# Designing a nanobody against a P-II protein

The target is nitrogen regulatory protein P-II from Pirellulaceae, possibly a single domain of it. The site covers part of a helix and the neighboring strands and loops. All structures and outcomes here come from computer predictions, not measurements.

Target sequence: MFTTKNARRVTIVMDAALKGFMLEKLSELGVRSYSFMNCHGQGHHAVTGDLYNGDDLLRLEIVTTTEIGAKILDWIHAAQFAQLSQYALFAYADHVEVDERDQSFRAAQ

Starting nanobody: QVQLVESGGGLVQAGGSLRLSCAASGFDKDPDIMYWYRQAPGKEREWVAAIDKEGKWQEYADSVKGRFTISRDNAKNTVYLQMNSLKPEDTAVYYCYVDGKSEYWGQGTQVTVSA

A model of the two together, with the target as the first chain:
Amino acid sequence: MFTTKNARRVTIVMDAALKGFMLEKLSELGVRSYSFMNCHGQGHHAVTGDLYNGDDLLRLEIVTTTEIGAKILDWIHAAQFAQLSQYALFAYADHVEVDERDQSFRAAQ
Amino acid sequence: QVQLVESGGGLVQAGGSLRLSCAASGFDKDPDIMYWYRQAPGKEREWVAAIDKEGKWQEYADSVKGRFTISRDNAKNTVYLQMNSLKPEDTAVYYCYVDGKSEYWGQGTQVTVSA
Repeated sequence: MFTTKNARRVTIVMDAALKGFMLEKLSELGVRSYSFMNCHGQGHHAVTGDLYNGDDLLRLEIVTTTEIGAKILDWIHAAQFAQLSQYALFAYADHVEVDERDQSFRAAQ
Repeated sequence: QVQLVESGGGLVQAGGSLRLSCAASGFDKDPDIMYWYRQAPGKEREWVAAIDKEGKWQEYADSVKGRFTISRDNAKNTVYLQMNSLKPEDTAVYYCYVDGKSEYWGQGTQVTVSA
């Protein structure tokens, strides 16, 4: 029998052009581990409601602590209504269980 | 073929200024966000600045805020980095970068700041 602990999985879908800036900002917030995938999709901009449908999107996944996950969401919510308002940007989080011993799930100090 | 060509590097004394340029060519569409990165000897490449396609927003690494200014001239597909109040810690090879489905890096230009 293995022991688990609660973590947050943050998912960010965004214009691929944002990758460099997003990775730097996430590092500043304490993110150490993440994965990317290219994706295609359709949606509406958070600010304008304008349609976007594109093949130049990235899906970024981060498993982290609940504290860092909240910081990520707070920052993205502010930025998407400010300097990033013209980009496709969408983020959400859910609760996941991870192995208590797993070192890949660690906050940066 | 896609090319990013940096220029404007050189040797300067601390407190001095340099202006870097990066000319972009060969893209099917104009590049969106353009970036500056730098790499000091023995260190990992680090982000310095970014500017959006229309020049409406710019962002900077904390270590260069207030000293460096990124700008672009879309008629020339060129991004600039004005570096003021240079410090020895700014010594690095500076790279222009464009992100998307593919990653494009320039060859780099050396900036050396002497004490």

Residues are numbered sequentially along each chain, not by an antibody scheme. Every change is in the binder, and CDR1 to CDR3 are its three binding loops.

## Trial 1

Q: In CDR1, Ile33 packs against the target's Ala17, Leu18 and Tyr87. In CDR3, Lys101 forms a salt bridge with target Asp55 and a backbone hydrogen bond to Asp56. What do I33Y and K101H do together?

A: The pair underperforms the start in silico, with no reliable pose. Tyrosine may crowd the contact, or mostly uncharged histidine may forfeit the salt bridge.

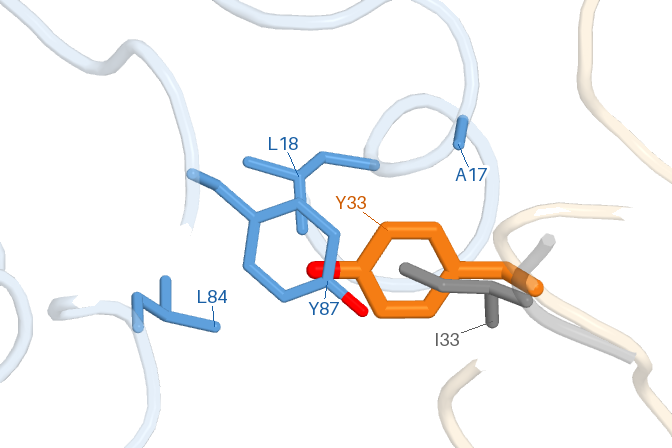
I33Y laid onto the earlier pose near target Ala17, Leu18 and Tyr87, with the old side chain gray, the new orange and target residues blue. In every panel, a dashed line is a polar contact in that particular model; the description keeps to bonds found in a majority of the models.

## Trial 2

Q: Asp32 in CDR1 lies against target Ala17 and Tyr87, hydrogen-bonding to the latter. How does D32F fare?

A: Predicted affinity falls, and the binder's placement is uncertain. A bulky ring that cannot make ordinary hydrogen bonds may suit this partly polar spot poorly.

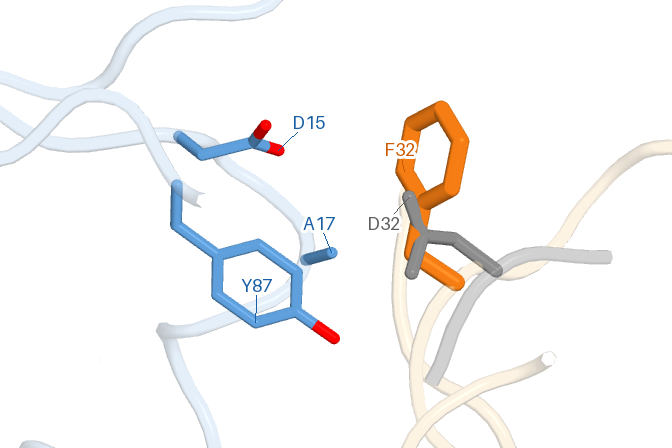
D32F near target Asp15, Ala17 and Tyr87.

## Trial 3

Q: Trp57 in CDR2 covers target Phe21, Gln83 and Leu84 and hydrogen-bonds to Gln83's backbone. Gly100 in CDR3 grazes target Ala16 and Asp56. What follows from W57R and G100D?

A: The combination is computed to be unfavorable and yields no dependable pose. Arginine may cover the hydrophobic patch poorly, or aspartate may repel target Asp56.

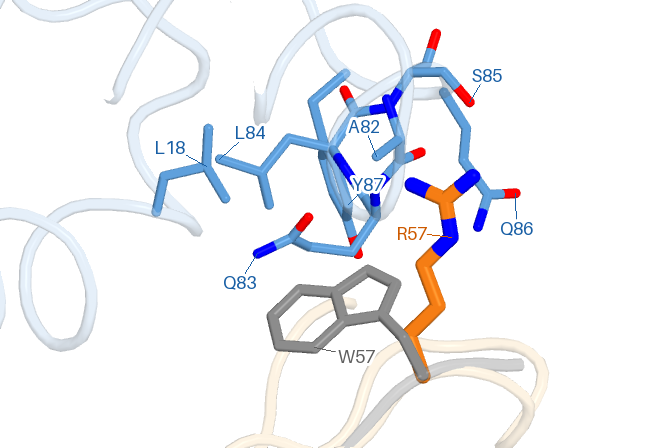
W57R laid onto the earlier pose near target Gln83, Leu84 and Tyr87.

## Trial 4

Q: Ile33 still contacts target Ala17, Leu18 and Tyr87, while Glu59 in CDR2 rests on target Phe21. What about I33Y with E59M?

A: This variant underperforms in silico and cannot be placed confidently. Both trials containing I33Y lose, hinting at limited room there, though neither isolates it.

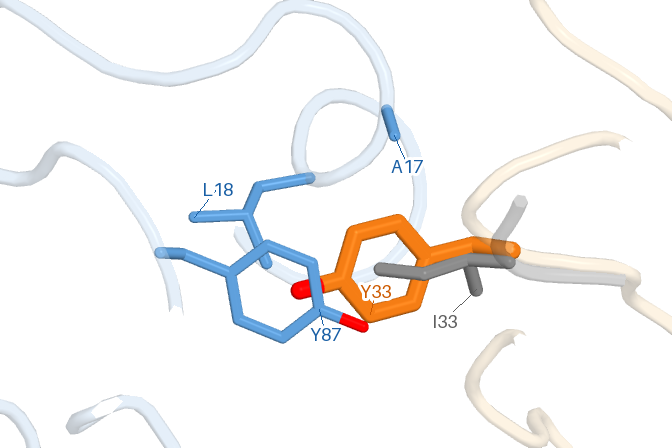
I33Y laid onto the earlier pose beside target Ala17, Leu18 and Tyr87.

## Trial 5

Q: D32K reverses the charge of Asp32, which touches target Ala17 and Tyr87. What is the effect?

A: Predicted affinity rises, making this the best design so far. Lys32 packs against target Asp15 and Ala17 and forms a salt bridge with Asp15. That charge pairing probably outweighs losing the Tyr87 contacts and binder Lys101's packing on target Asp55.

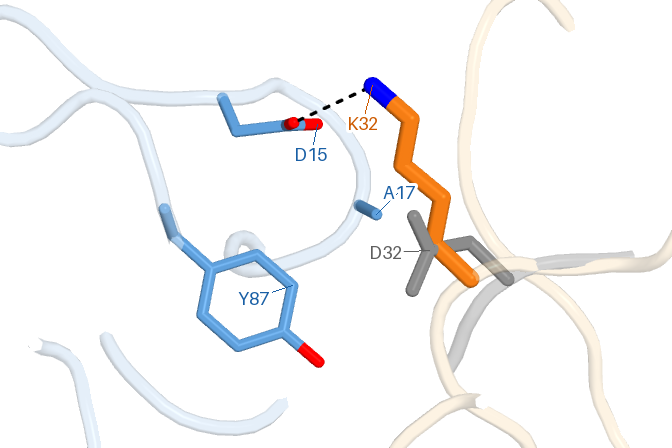
D32K with target Asp15, Ala17 and Tyr87.

## Trial 6

Q: Asp52 in CDR2 now only brushes target Gln86 and Tyr87. What does removing its side chain with D52G do?

A: Predicted affinity is about level, and the change is not kept. Gly52 just skims Tyr87, suggesting that aspartate contributes little at this stage.

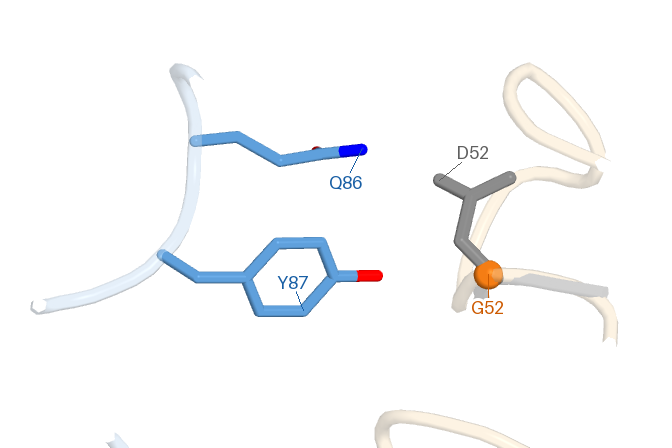
D52G near target Gln86 and Tyr87.

## Trial 7

Q: Trp57 rests on target Phe21, Gln83 and Leu84. Asp99 in CDR3 packs and pairs with target Lys19 and hydrogen-bonds to Gly20's backbone. How do W57F and D99Y compare?

A: They outperform the best design so far by a wide margin in silico, and both carry forward. Phe57 keeps the same packing partners. Tyr99 gives up the salt bridge but lies against target Ala16, Lys19 and Leu58 and hydrogen-bonds to Asn38.

Elsewhere, binder Lys32 and Lys101 gain salt bridges to target Asp55 and Asp56 respectively, and binder Asp52 hydrogen-bonds to target Tyr87. Tyrosine's broader packing is a plausible cause, but neither change is tested alone.

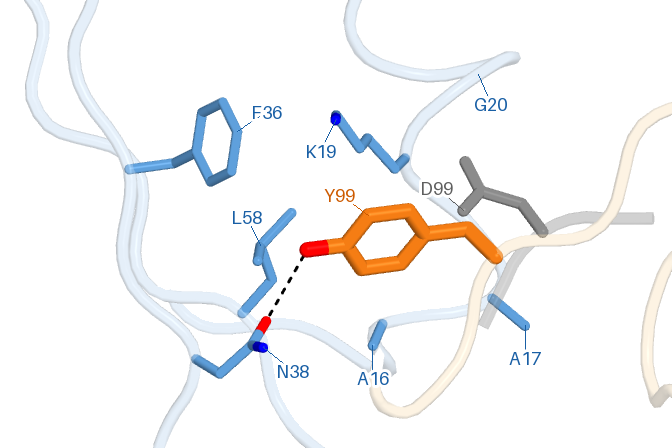
D99Y among target Ala16, Lys19, Asn38 and Leu58.

## Trial 8

Q: Tyr35 in CDR1 packs against target Gly20 and Phe21 and hydrogen-bonds to their backbone and Ala17's. Phe57 contacts target Phe21, Gln83 and Leu84. What happens with Y35L and F57T?

A: Predicted affinity falls sharply, and no trustworthy pose emerges. Leucine lacks tyrosine's hydroxyl and threonine offers less packing surface, so either could be responsible.

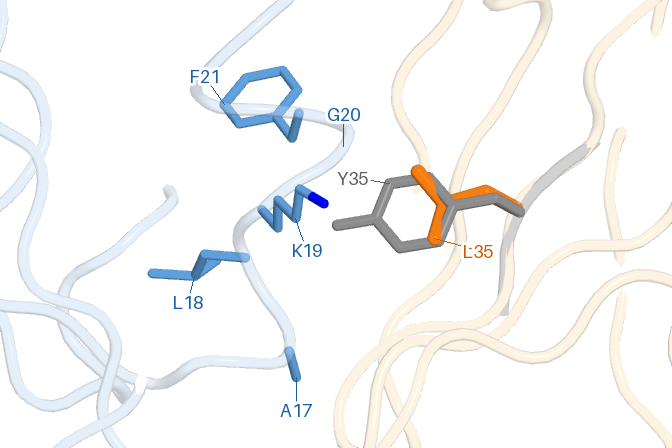
Y35L laid onto the earlier pose near target Ala17, Gly20 and Phe21.

## Trial 9

Q: Lys32 pairs with target Asp15 and Asp55, and Ile33 sits against target Ala17, Leu18 and Tyr87. How do K32Y and I33M fare?

A: They are computed to be highly unfavorable, leaving the pose unresolved. Losing the positive charge is a likely cost, and flexible methionine may fit less snugly than isoleucine.

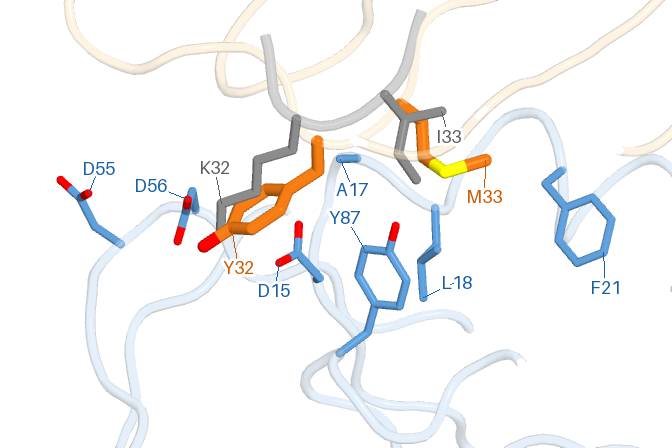
K32Y and I33M near target Asp15, Ala17, Leu18, Asp55 and Tyr87.

## Trial 10

Q: Asp52 hydrogen-bonds to target Tyr87, and Glu103 in CDR3 forms a salt bridge with target Lys19. What do D52L and E103T bring?

A: The variant badly underperforms in silico, without a convincing pose. Leucine cannot make that hydrogen bond, and threonine removes the last salt bridge to Lys19. Either loss may matter.

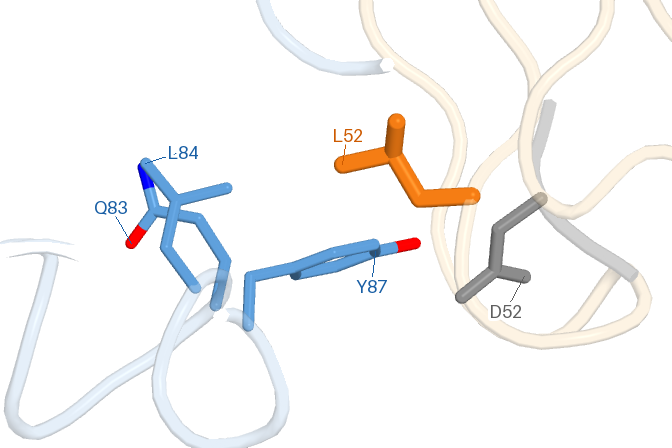
D52L near target Gln83, Leu84 and Tyr87.

## Trial 11

Q: Gln58 in CDR2 has no stable target contact, and Gly100 lightly touches target Ala16, Asn38 and Asp56. What comes of Q58I and G100K?

A: The pair is computed to be favorable and joins the best design so far. Ile58 makes no lasting contact, and Lys100 only grazes target Asp56. Binder Lys101 moves its salt bridge from target Asp56 to Asp55 and adds backbone hydrogen bonds with both, while binder Lys32 loses its Asp55 bridge. Extra positive charge near this acidic loop may help, but the contacts do not clearly explain the gain.

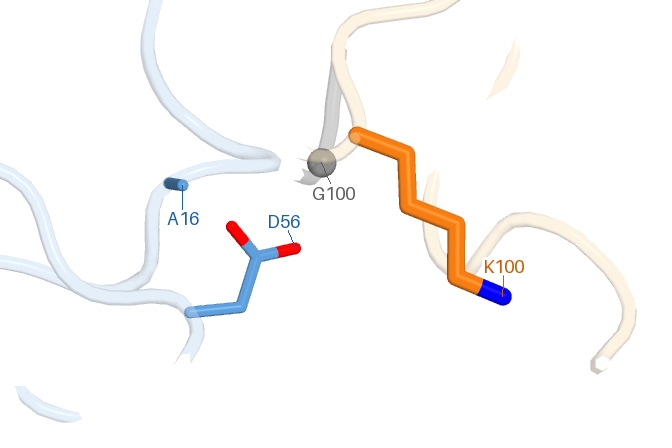
G100K near target Ala16 and Asp56.

## Trial 12

Q: Asp52 hydrogen-bonds to target Tyr87, and Phe57 now contacts target Phe21, Gln83, Leu84 and Tyr87. What results from D52Q and F57G?

A: Predicted affinity falls steeply. Gln52 keeps the hydrogen bond, packs on Tyr87 and bonds to target Gln83's backbone. However, Gly57 has no stable contact, and the binder's framework Trp47 leaves target Phe21. Lost aromatic packing probably outweighs the new polar contact.

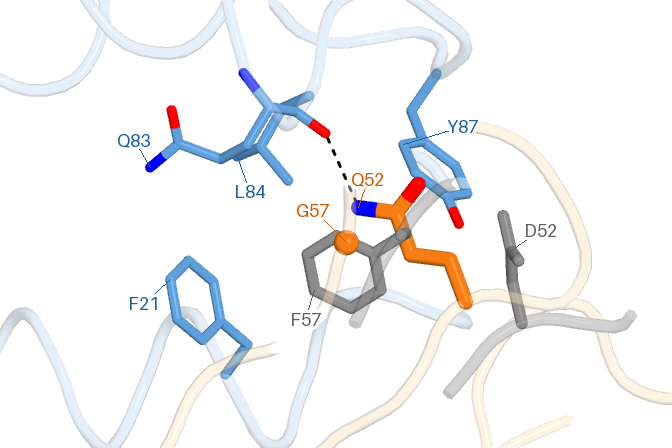
D52Q and F57G with target Phe21, Gln83, Leu84 and Tyr87.

## Trial 13

Q: Lys101 forms a salt bridge with target Asp55 and backbone hydrogen bonds with Asp55 and Asp56. How does K101R compare?

A: The two are roughly tied in silico, so lysine stays. Arg101 keeps the Asp55 interactions, adds packing there and trades the Asp56 backbone bond for one to target Asn38. Either positive side chain seems adequate.

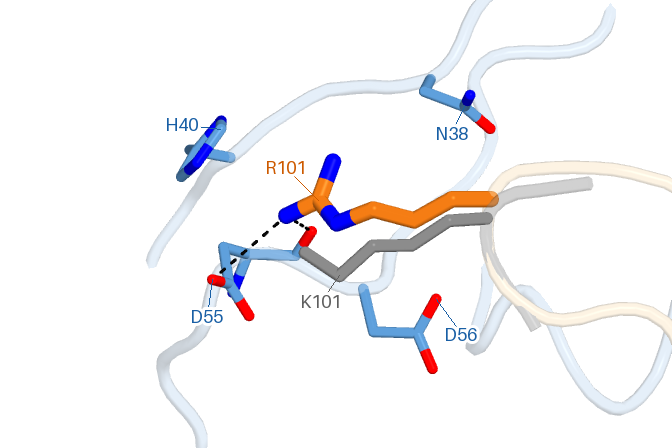
K101R with target Asn38, Asp55 and Asp56.

## Trial 14

Q: Tyr35 bonds to the target's helix backbone, and Phe57 lies across the patch around target Phe21 and Leu84. What do Y35M and F57N do?

A: They are computed to be strongly unfavorable, with no credible placement. Methionine lacks the hydroxyl and asparagine is small and polar, so both contacts may suffer.

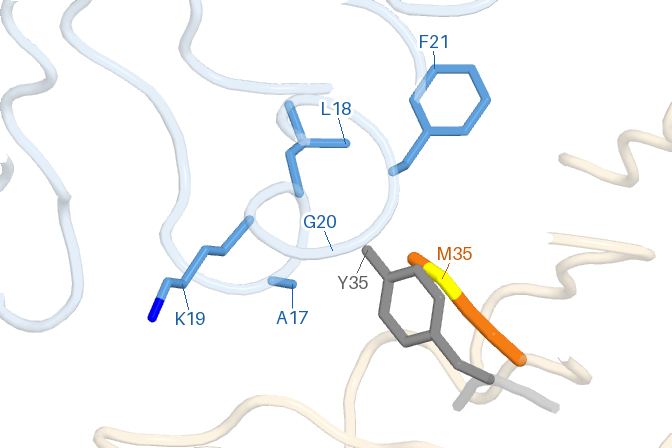
Y35M near target Ala17, Gly20 and Phe21.

## Trial 15

Q: Neither Asp28 in CDR1 nor Gly55 in CDR2 consistently touches the target. What is the effect of D28T and G55S?

A: The pair is computed to be about neutral and is not kept. Both new residues also lack steady contacts, which likely explains the tie despite small shifts elsewhere.

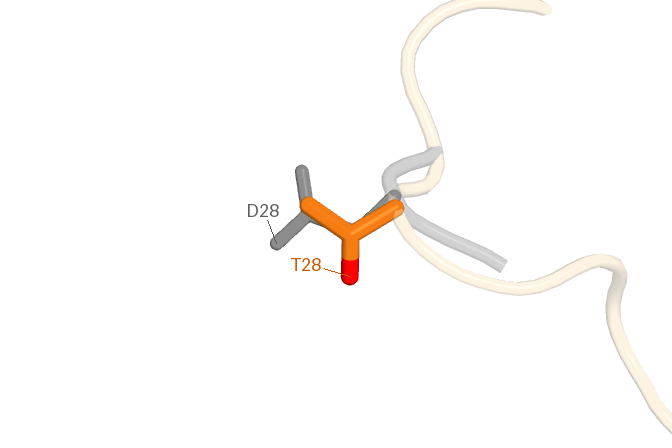
D28T, with no target residue close enough to draw.

## Trial 16

Q: Phe57 packs against target Phe21, Gln83, Leu84 and Tyr87. How does F57D fare alone?

A: Predicted affinity falls markedly. Asp57 holds no contact, and binder Asp52 loses its bond to target Tyr87. Binder Ile58 reaches target Phe21 and binder Glu59 pairs with target Lys25, but these do not compensate. A small charged group appears ill suited to this largely hydrophobic patch.

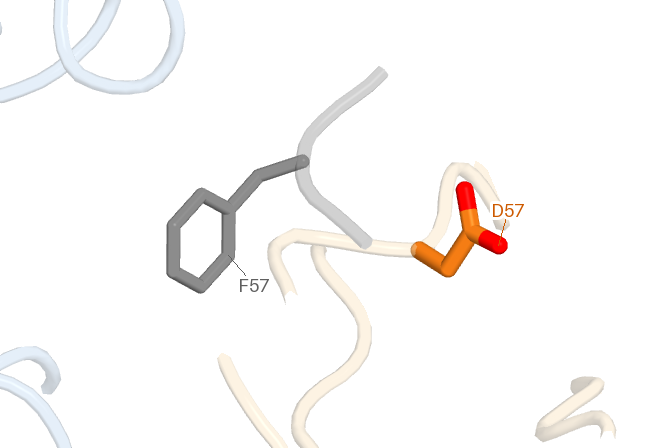
F57D, with the old binder laid onto the new pose and no target residue close enough to draw.

## The best design

The overall best comes from trial 11 and carries D32K, W57F, Q58I, D99Y and G100K. It far outperforms the start in silico, and its predicted interface is moderately confident.

Final sequence: QVQLVESGGGLVQAGGSLRLSCAASGFDKDPKIMYWYRQAPGKEREWVAAIDKEGKFIEYADSVKGRFTISRDNAKNTVYLQMNSLKPEDTAVYYCYVYKKSEYWGQGTQVTVSA

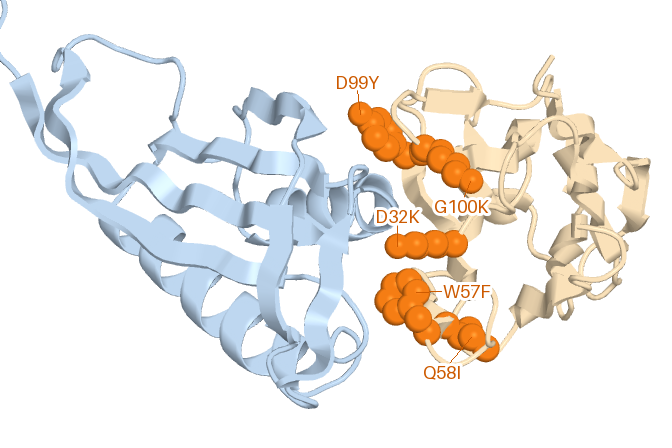
The final complex, with the target pale blue, the binder pale orange and changed side chains as orange spheres.

## What this target wants

The predictions favor an aromatic ring at binder position 57 over target Phe21 and Leu84. They also favor positive side chains facing the target's acids: lysine at 32 for Asp15, and lysine or arginine at 101 for Asp55.

Evidence from paired changes is less certain. It favors Tyr99 reaching target Leu58 and Asn38, Tyr35 bonding to the helix backbone, Ile33 against target Leu18, and Glu103 opposite target Lys19. Binder Ile58 and Lys100 help as a pair, for unclear reasons. Binder Trp47 and Glu59 add packing on target Phe21.

The predictions argue against small or charged residues at binder position 57, aromatic rings at 32 and, more tentatively, replacing Ile33 or Tyr35.